# Fitting a minibinder to a family 2 glycosyltransferase

How can a small protein cover greasy side chains while satisfying the polar groups among them? This site on a bacterial glycosyltransferase family 2 protein combines helices rich in alanine and leucine, scattered charges, and a strand whose backbone can take hydrogen-bonding partners.

Target sequence: MTFDHAAPTVRLSVVLPAFNEAENIPRAITAAVDALERLNISFEIIVVDDGSHDDTGTLAQAAQREDPRVRAVHHPRNRGYGAALKSGILSAGRADLLHRRGSAV

Starting binder, 68 residues: QKKPRKRFPVAVYLDDDVDDDEAIVAAFVLEEDGTFELLATRKVKKSDLSEAILSLAKIILAFLEKNQ

A model of the two together, with the target as the first chain:
């Protein structure tokens, strides 16, 4: 099965800032997807791994591979929840569109 | 006053300064000028996280419709 690569405009972004949250991040991602699927809108989940030392980043990347609505952003070192939140917001609605546009050329 | 364009409604999950079985969730929108407008926050059990996110998402979407 092949998909058309005209990407829909994202209506809502959920930002999940995380630092050493391996125990919680899979549940948080699942909860966000479950909630937003019930709205019948285009959405994305942006996990910002703020330089974690545990499996947070690996788990975020696994979620991204399993669901194209999930994206992982990685900081090379911890910068704090405020910086992680800003990184997620600045990523919202942009990077996925640019990535998918290459498929249509 | 000019009509601002609100583009990036965001709900966030925050797990700082609460019990291990609780989380703080917030709904806000990013204005074009880079300022944030906070619409709501909730402290919930992690078992209720999906319903909390859904409730906040509905608040954001209603706000955007009203402020076209």
């Amino acid at each position: 099965m092949t998909f058309d690569h005209a990407a829909p405009t994202v209506r809502l972004s959920v930002v999940l800032p995380a630092f050493n949250e391996a125990e919680n991040i899979p549940r948080a991602i699942t909860a966000a997807v479950d909630a937003l699927e019930r709205l019948n809108i285009s959405f994305e989940i942006i996990v910002v791994d703020d330089g974690s030392h545990d499996d947070t980043g690996t788990l975020a990347q696994a979620a991204q591979r399993e669901d194209p609505r999930v994206r992982a952003v990685h900081h090379p070192r911890n910068r704090g929840y405020g910086a992680a939140l800003k990184s997620g917001i600045l990523s919202a609605g942009r990077a996925d569109l640019l990535h998918r546009r290459g498929s249509a050329v | 006053q000019k009509k601002p364009r609100k583009r990036f409604p965001v709900a966030v999950y925050l797990d700082d300064d609460v019990d291990d079985d609780e989380a703080i969730v917030a709904a806000f929108v990013l204005e074009e000028d880079g300022t944030f407008e906070l619409l709501a926050t909730r402290k919930v059990k992690k078992s209720d996280l999906s319903e909390a996110i859904l409730s906040l998402a509905k608040i954001i979407l209603a706000f955007l419709e009203k402020n076209q």

All structures and binding effects here are computed rather than measured. Each mutant is compared with its parent, the best design so far, which at first is the starting binder.

## F8Y, Y13L, D16P and F28I

Which way does predicted affinity move with F8Y, Y13L, D16P and F28I? It stays about level.

The binder's Leu13 gains backbone hydrogen bonds to target Val15 and Tyr81 and rests against target Leu16. Its Tyr8, Pro16 and Ile28 meet target Gly93, Tyr81 and Ile89, respectively. The original residues made little steady contact, so the contacts do not explain the lack of benefit. The parent stays.

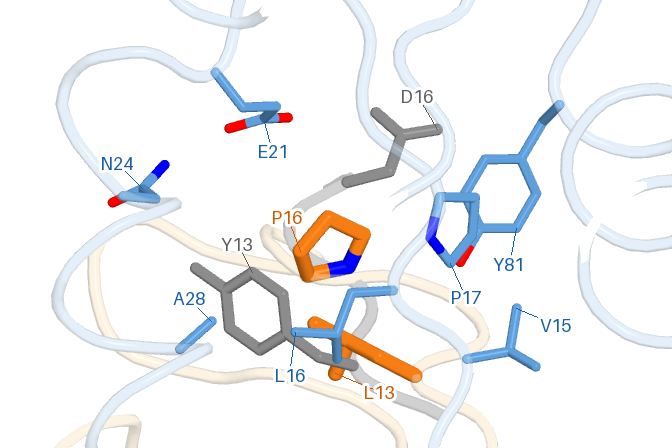
Y13L and D16P near target Val15, Leu16 and Tyr81, with old side chains gray, new ones orange and target residues blue. Each close-up shows one of several predicted models, with close polar atoms joined by dashes; the description keeps to bonds found in a majority of the models.

## E51D and I53M

In the model, do E51D and I53M tighten or loosen the complex? They loosen it greatly.

In the parent's helix, Glu51 forms a salt bridge with target Arg38, and Ile53 lies against target Ala32 and Ala35. The mutant cannot be placed reliably. Aspartate may fall short, or methionine may fit the alanines poorly, but their effects cannot be separated. Neither is kept.

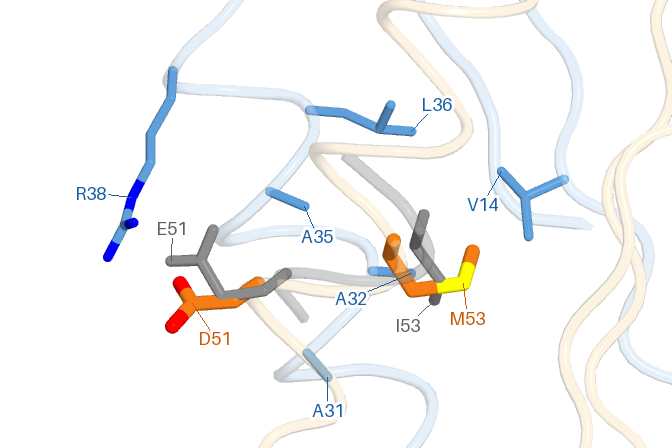
I53M and E51D with target Ala32, Ala35 and Arg38.

## F36Y and L54D

If we introduce F36Y and L54D, should we expect a better binder? No, expect a decline.

The binder settles differently. Its position 36 leaves target Ile89 for Ala35, while its position 54 trades packing against target Ala35 and Leu39 for a salt bridge with target Lys86. Short, charged aspartate plausibly covers leucine's patch poorly, though the tyrosine may contribute. Both are dropped.

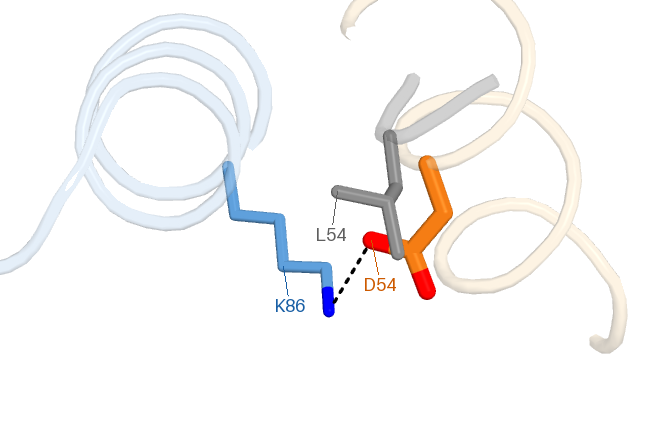
L54D and target Lys86, with the old binder laid onto the new pose.

## D15R

Would the D15R mutant bind less well than the parent? Yes, less well, by prediction.

The binder's loop residue Asp15 sits near target Glu21, so reversing its charge looks attractive. Yet Arg15 finds no lasting partner. Binder Leu54 gains contact with target Arg38, and nothing in these contacts explains the decline. Asp15 stays.

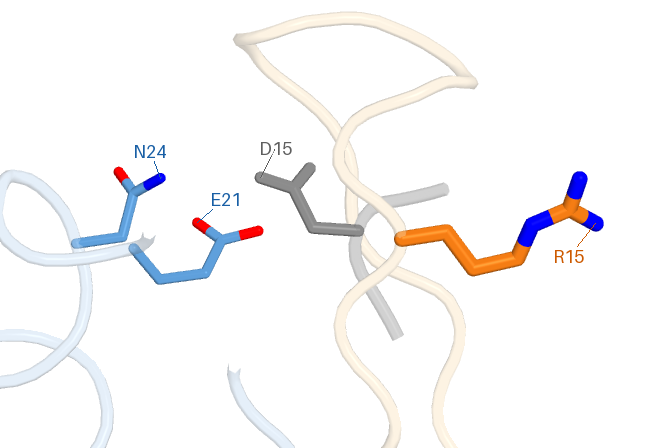
D15R with target Glu21 and Asn24.

## A57V

Is predicted binding preserved with A57V? No, it is sharply reduced.

Ala57, in the binder's helix, only grazes target Leu12, Leu36 and Leu39. That might suggest room to grow, but valine leaves no trustworthy bound arrangement. Its branched side chain probably crowds the meeting surfaces, and it also suits helices less well. Alanine stays.

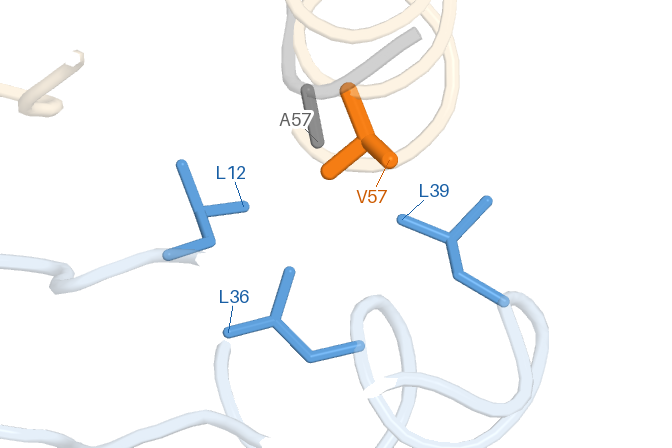
A57V laid onto the parent's pose, beside target Leu12, Leu36 and Leu39.

## L30I, E51V, I53L and K58L

Where does computed affinity go with L30I, E51V, I53L and K58L? Steeply downward.

The parent's Leu30 touches target Ile89, Glu51 pairs with target Arg38, Ile53 covers target Ala32 and Ala35, and Lys58 leans on target Leu39. The mutant's placement is uncertain, so no single replacement can be blamed. Hydrophobic character alone seems insufficient here, and none is kept.

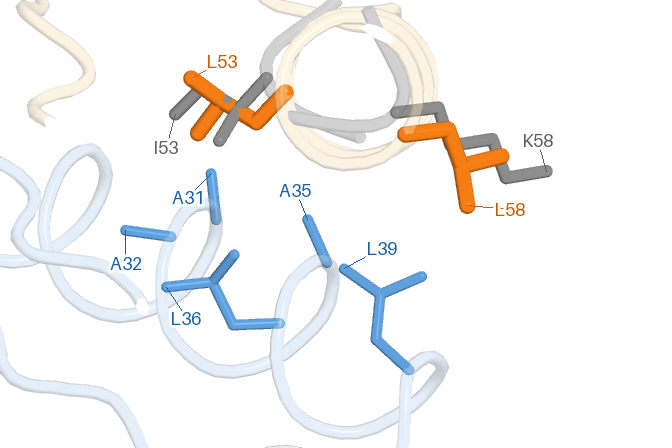
I53L and K58L with target Ala32, Ala35 and Leu39.

## L49W

Does L49W tighten or loosen the modelled complex? It loosens it severely.

Leu49 in the binder's helix fits against target Ala28 and Ala31. Alanines let helices approach closely, so tryptophan's broad rings may prop them apart. This is an inference, since the mutant has no dependable pose. Leucine stays.

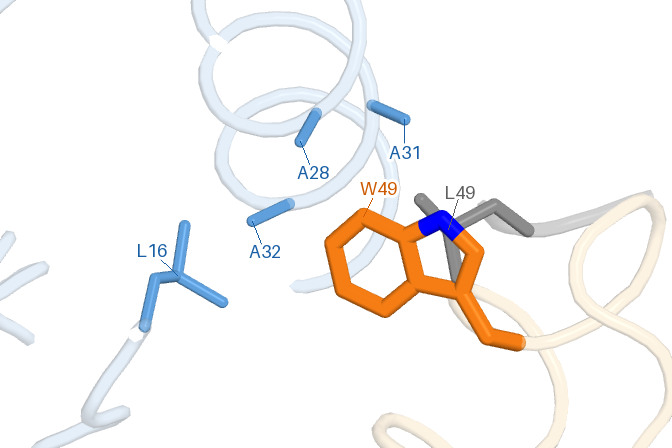
L49W with target Leu16, Ala28, Ala31 and Ala32.

## A11G, F28Q, F36I and S50V

Should we expect improvement from A11G, F28Q, F36I and S50V? No, expect weaker binding.

The binder's Gly11 loses alanine's backbone hydrogen bonds to target Ser13 and Val15, and its Ile36 loses contact with target Ile89. Its Val50 still packs against the target helix but lacks serine's hydrogen bonds to Ala31 and Asp34 there. Binder Gln28 merely brushes target Leu85. Any of the losses could matter, and the parent stays.

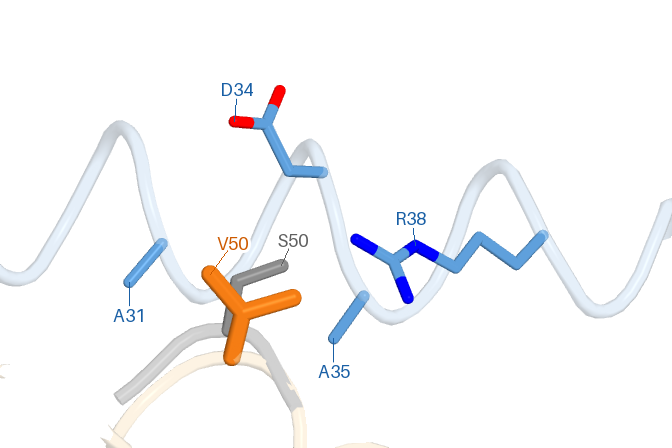
S50V with target Ala31, Asp34, Ala35 and Arg38.

## L54K

Would the L54K mutant bind less well than the parent? Yes, that is the prediction.

The binder shifts, and Lys54 holds no steady contact where leucine covered target Ala35 and Leu39. A positive charge may be unwelcome so near target Arg38. The replacement is dropped.

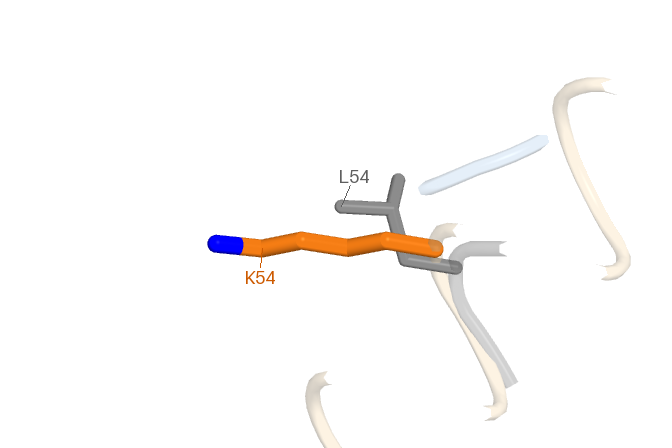
L54K, with the old binder laid onto the new pose.

## L49F

Does modelled binding hold up with L49F? No, it falls a long way.

As with tryptophan, no convincing pose emerges. Two single replacements now suggest that target Ala28 and Ala31 accommodate the binder's leucine much better than a rigid aromatic ring. Leu49 stays.

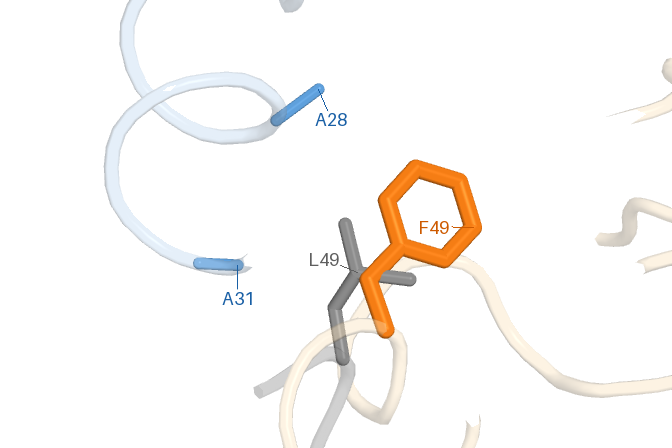
L49F with target Ala28 and Ala31.

## V10I and L54E

In which direction do V10I and L54E move predicted affinity? Upward.

Where binder Val10 made only glancing contact, Ile10 forms backbone hydrogen bonds with target Ser13 and Val15. Side chains do not make these bonds, so isoleucine may help by positioning the strand.

Binder Glu54 keeps leucine's contacts with target Ala35 and Leu39 and takes over the salt bridge to target Arg38 from binder Glu51. Longer than aspartate and opposite in charge to lysine, glutamate seems able both to pack and to pair. Binder Arg7, Leu14 and Phe36 also gain contacts. Neither replacement is tested alone, and both enter the new parent.

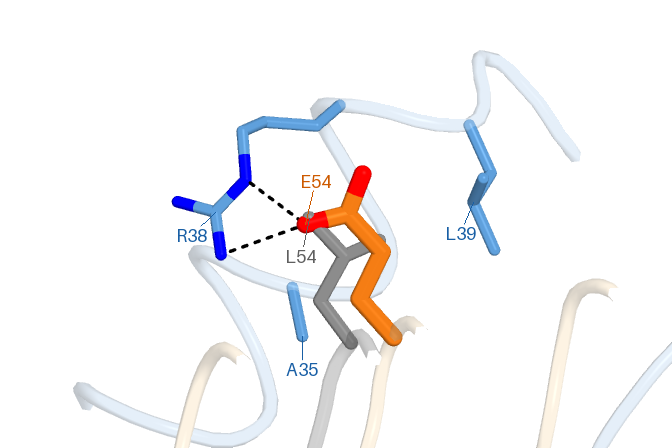
L54E with target Ala35, Arg38 and Leu39.

## L14F

Is the computed complex tighter or looser with L14F? Tighter.

In the binder's loop, Phe14 meets the same target residues as leucine did: Glu21, Asn24 and Ala28. The ring may cover them more fully. Elsewhere, binder Arg7 gains packing against target Gly93, and binder Ile53 against target Ala31. This mutant becomes the parent.

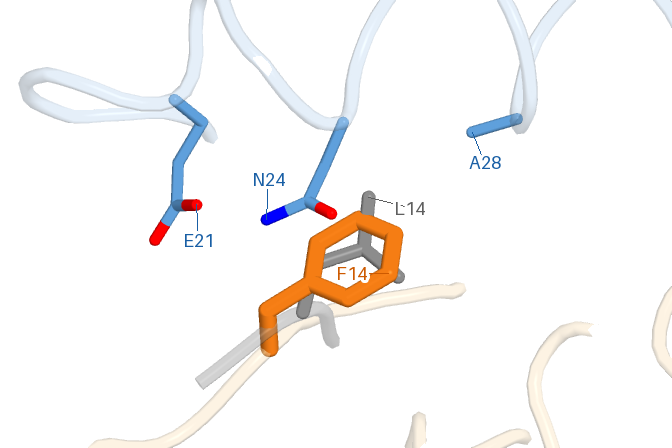
L14F with target Glu21, Asn24 and Ala28.

## F8Y

If we introduce F8Y alone, should the binder improve? No, expect no meaningful change.

Either ring at this loop position only skims target Leu12, so the added hydroxyl appears to have little to do. Binder Arg7 loses a hydrogen bond to the backbone of target Val10 without evident cost. Phe8 stays.

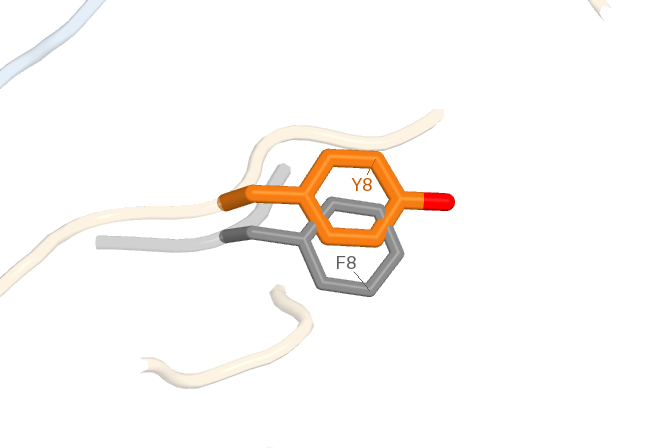
F8Y on the binder.

## F8A and L49Y

Would a mutant with F8A and L49Y bind less well than the parent? Yes, far less well in the model.

Binder Tyr49 still meets target Ala28 and Ala31, but binder Ile53 loses its contact with that Ala31. Binder Ala8, like phenylalanine, hardly engages the target. The earlier aromatics make Tyr49 the likelier cause, though F8A cannot be cleared. Both are dropped.

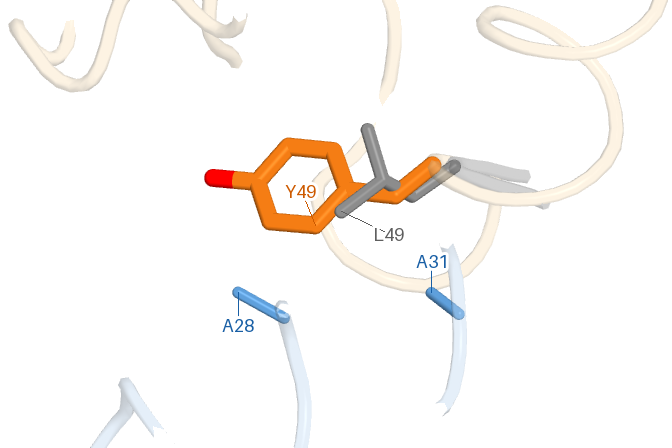
L49Y with target Ala28 and Ala31.

## Y13L, D19P, L30R and L64A

Is predicted binding preserved with Y13L, D19P, L30R and L64A? Preserved and improved.

On the binder's second strand, Leu30 simply touched target Ile89. Arg30 lies along target Ile89 and Leu90 and hydrogen-bonds to their backbones and that of target Ala92. Carbonyls left exposed at the end of a helix suit arginine's positive, hydrogen-donating tip.

Binder Leu13 keeps tyrosine's contacts with target Pro17 and Tyr81, while binder positions 19 and 64 remain without steady partners. Target Leu12 gains binder Ile10 as a neighbour but loses binder Ile60 and Leu61. Arg30 is an appealing explanation, though it is not isolated. All four replacements carry forward.

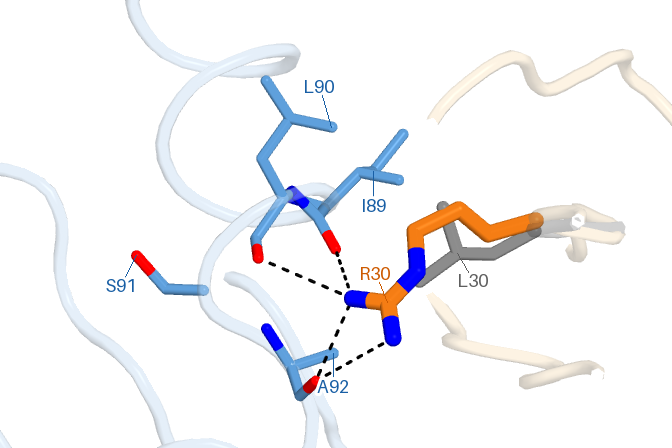
L30R with target Ile89, Leu90, Ser91 and Ala92.

## F8H and I10L

Which way does modelled affinity move with F8H and I10L? Far downward.

Binder Leu10 retains isoleucine's packing and backbone bonds, and His8 adds a backbone bond to target Ser13. However, binder Arg7 loses its bond to target Val10, and binder Arg30 loses packing against target Ile89 and its bond to target Leu90. Leucine favors strands less than isoleucine and might alter the binder's seating, but the contacts only partly explain so large a drop. Neither replacement is kept.

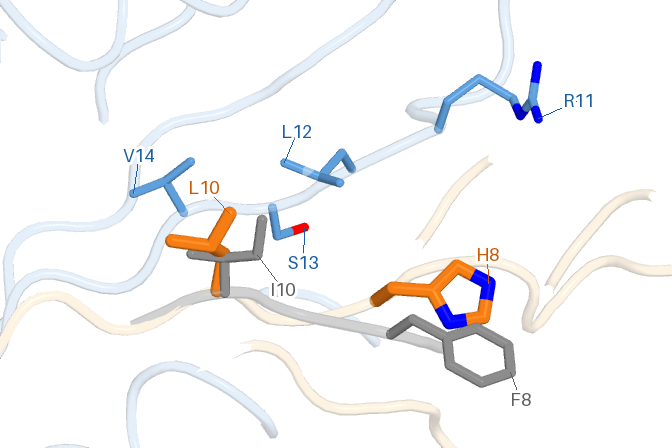
I10L and F8H with target Arg11, Leu12, Ser13 and Val14.

## R7T and F36L

Do R7T and F36L tighten or loosen the predicted complex? They loosen it.

The binder's Arg7 reached target Gly93 and the backbone of target Val10, whereas Thr7 just brushes target Ala92 and Gly93. Binder Leu36 still touches target Ile89 but, unlike phenylalanine, misses target Lys86. Binder Phe28 and Arg30 also lose contacts with that helix. Either smaller side chain could be responsible, and the parent stays.

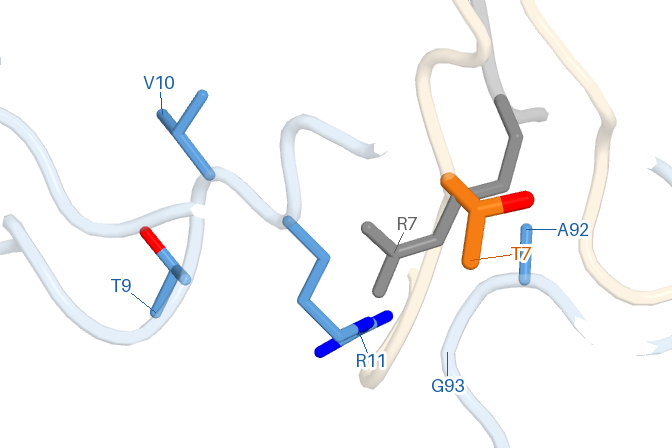
R7T with target Val10, Ala92 and Gly93.

## What this target wants

The best design carries V10I, Y13L, L14F, D19P, L30R, L54E and L64A. It is predicted to bind far better than the starting binder, and its interface is modelled with confidence.

Final sequence: QKKPRKRFPIAVLFDDDVPDDEAIVAAFVREEDGTFELLATRKVKKSDLSEAIESLAKIILAFAEKNQ

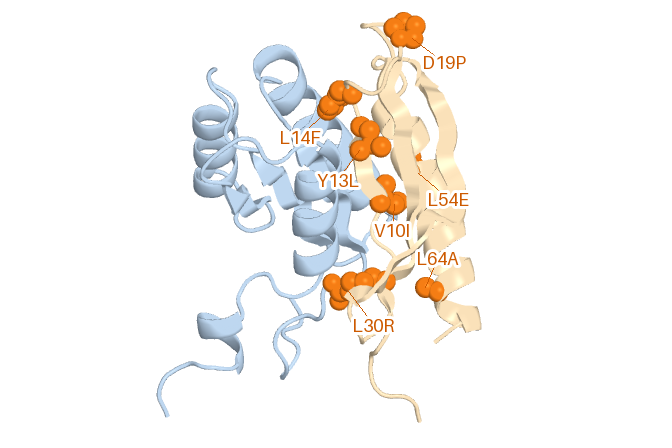
The final complex, with the target pale blue, the binder pale orange and side chains that differ from the start as orange spheres.

The predictions favor a binder strand that pairs with target Ser13 and Val15, here through binder Ile10 and Val12. Just beyond, they favor an aromatic ring at binder position 14, against target Asn24 and Ala28.

Along the binder's helix, they favor aliphatic Leu49 and Ile53 against the target's alanines, hydrogen-bonding Ser50, small Ala57, and a glutamate at 54 that packs while pairing with target Arg38. Around target Ile89, the favored design supplies hydrophobic cover from Phe28 and Phe36 and hydrogen bonds from Arg30, while its Arg7 reaches the target's loops. Support is most direct for positions 14, 49 and 57, since most other choices come from combined replacements.

The predictions argue against aromatics at binder position 49, valine at 57, lysine and probably aspartate at 54, and arginine at 15. They also counsel care with seemingly mild swaps at positions 10 and 53, where every mutant that replaces the isoleucine, always alongside other changes, fares much worse.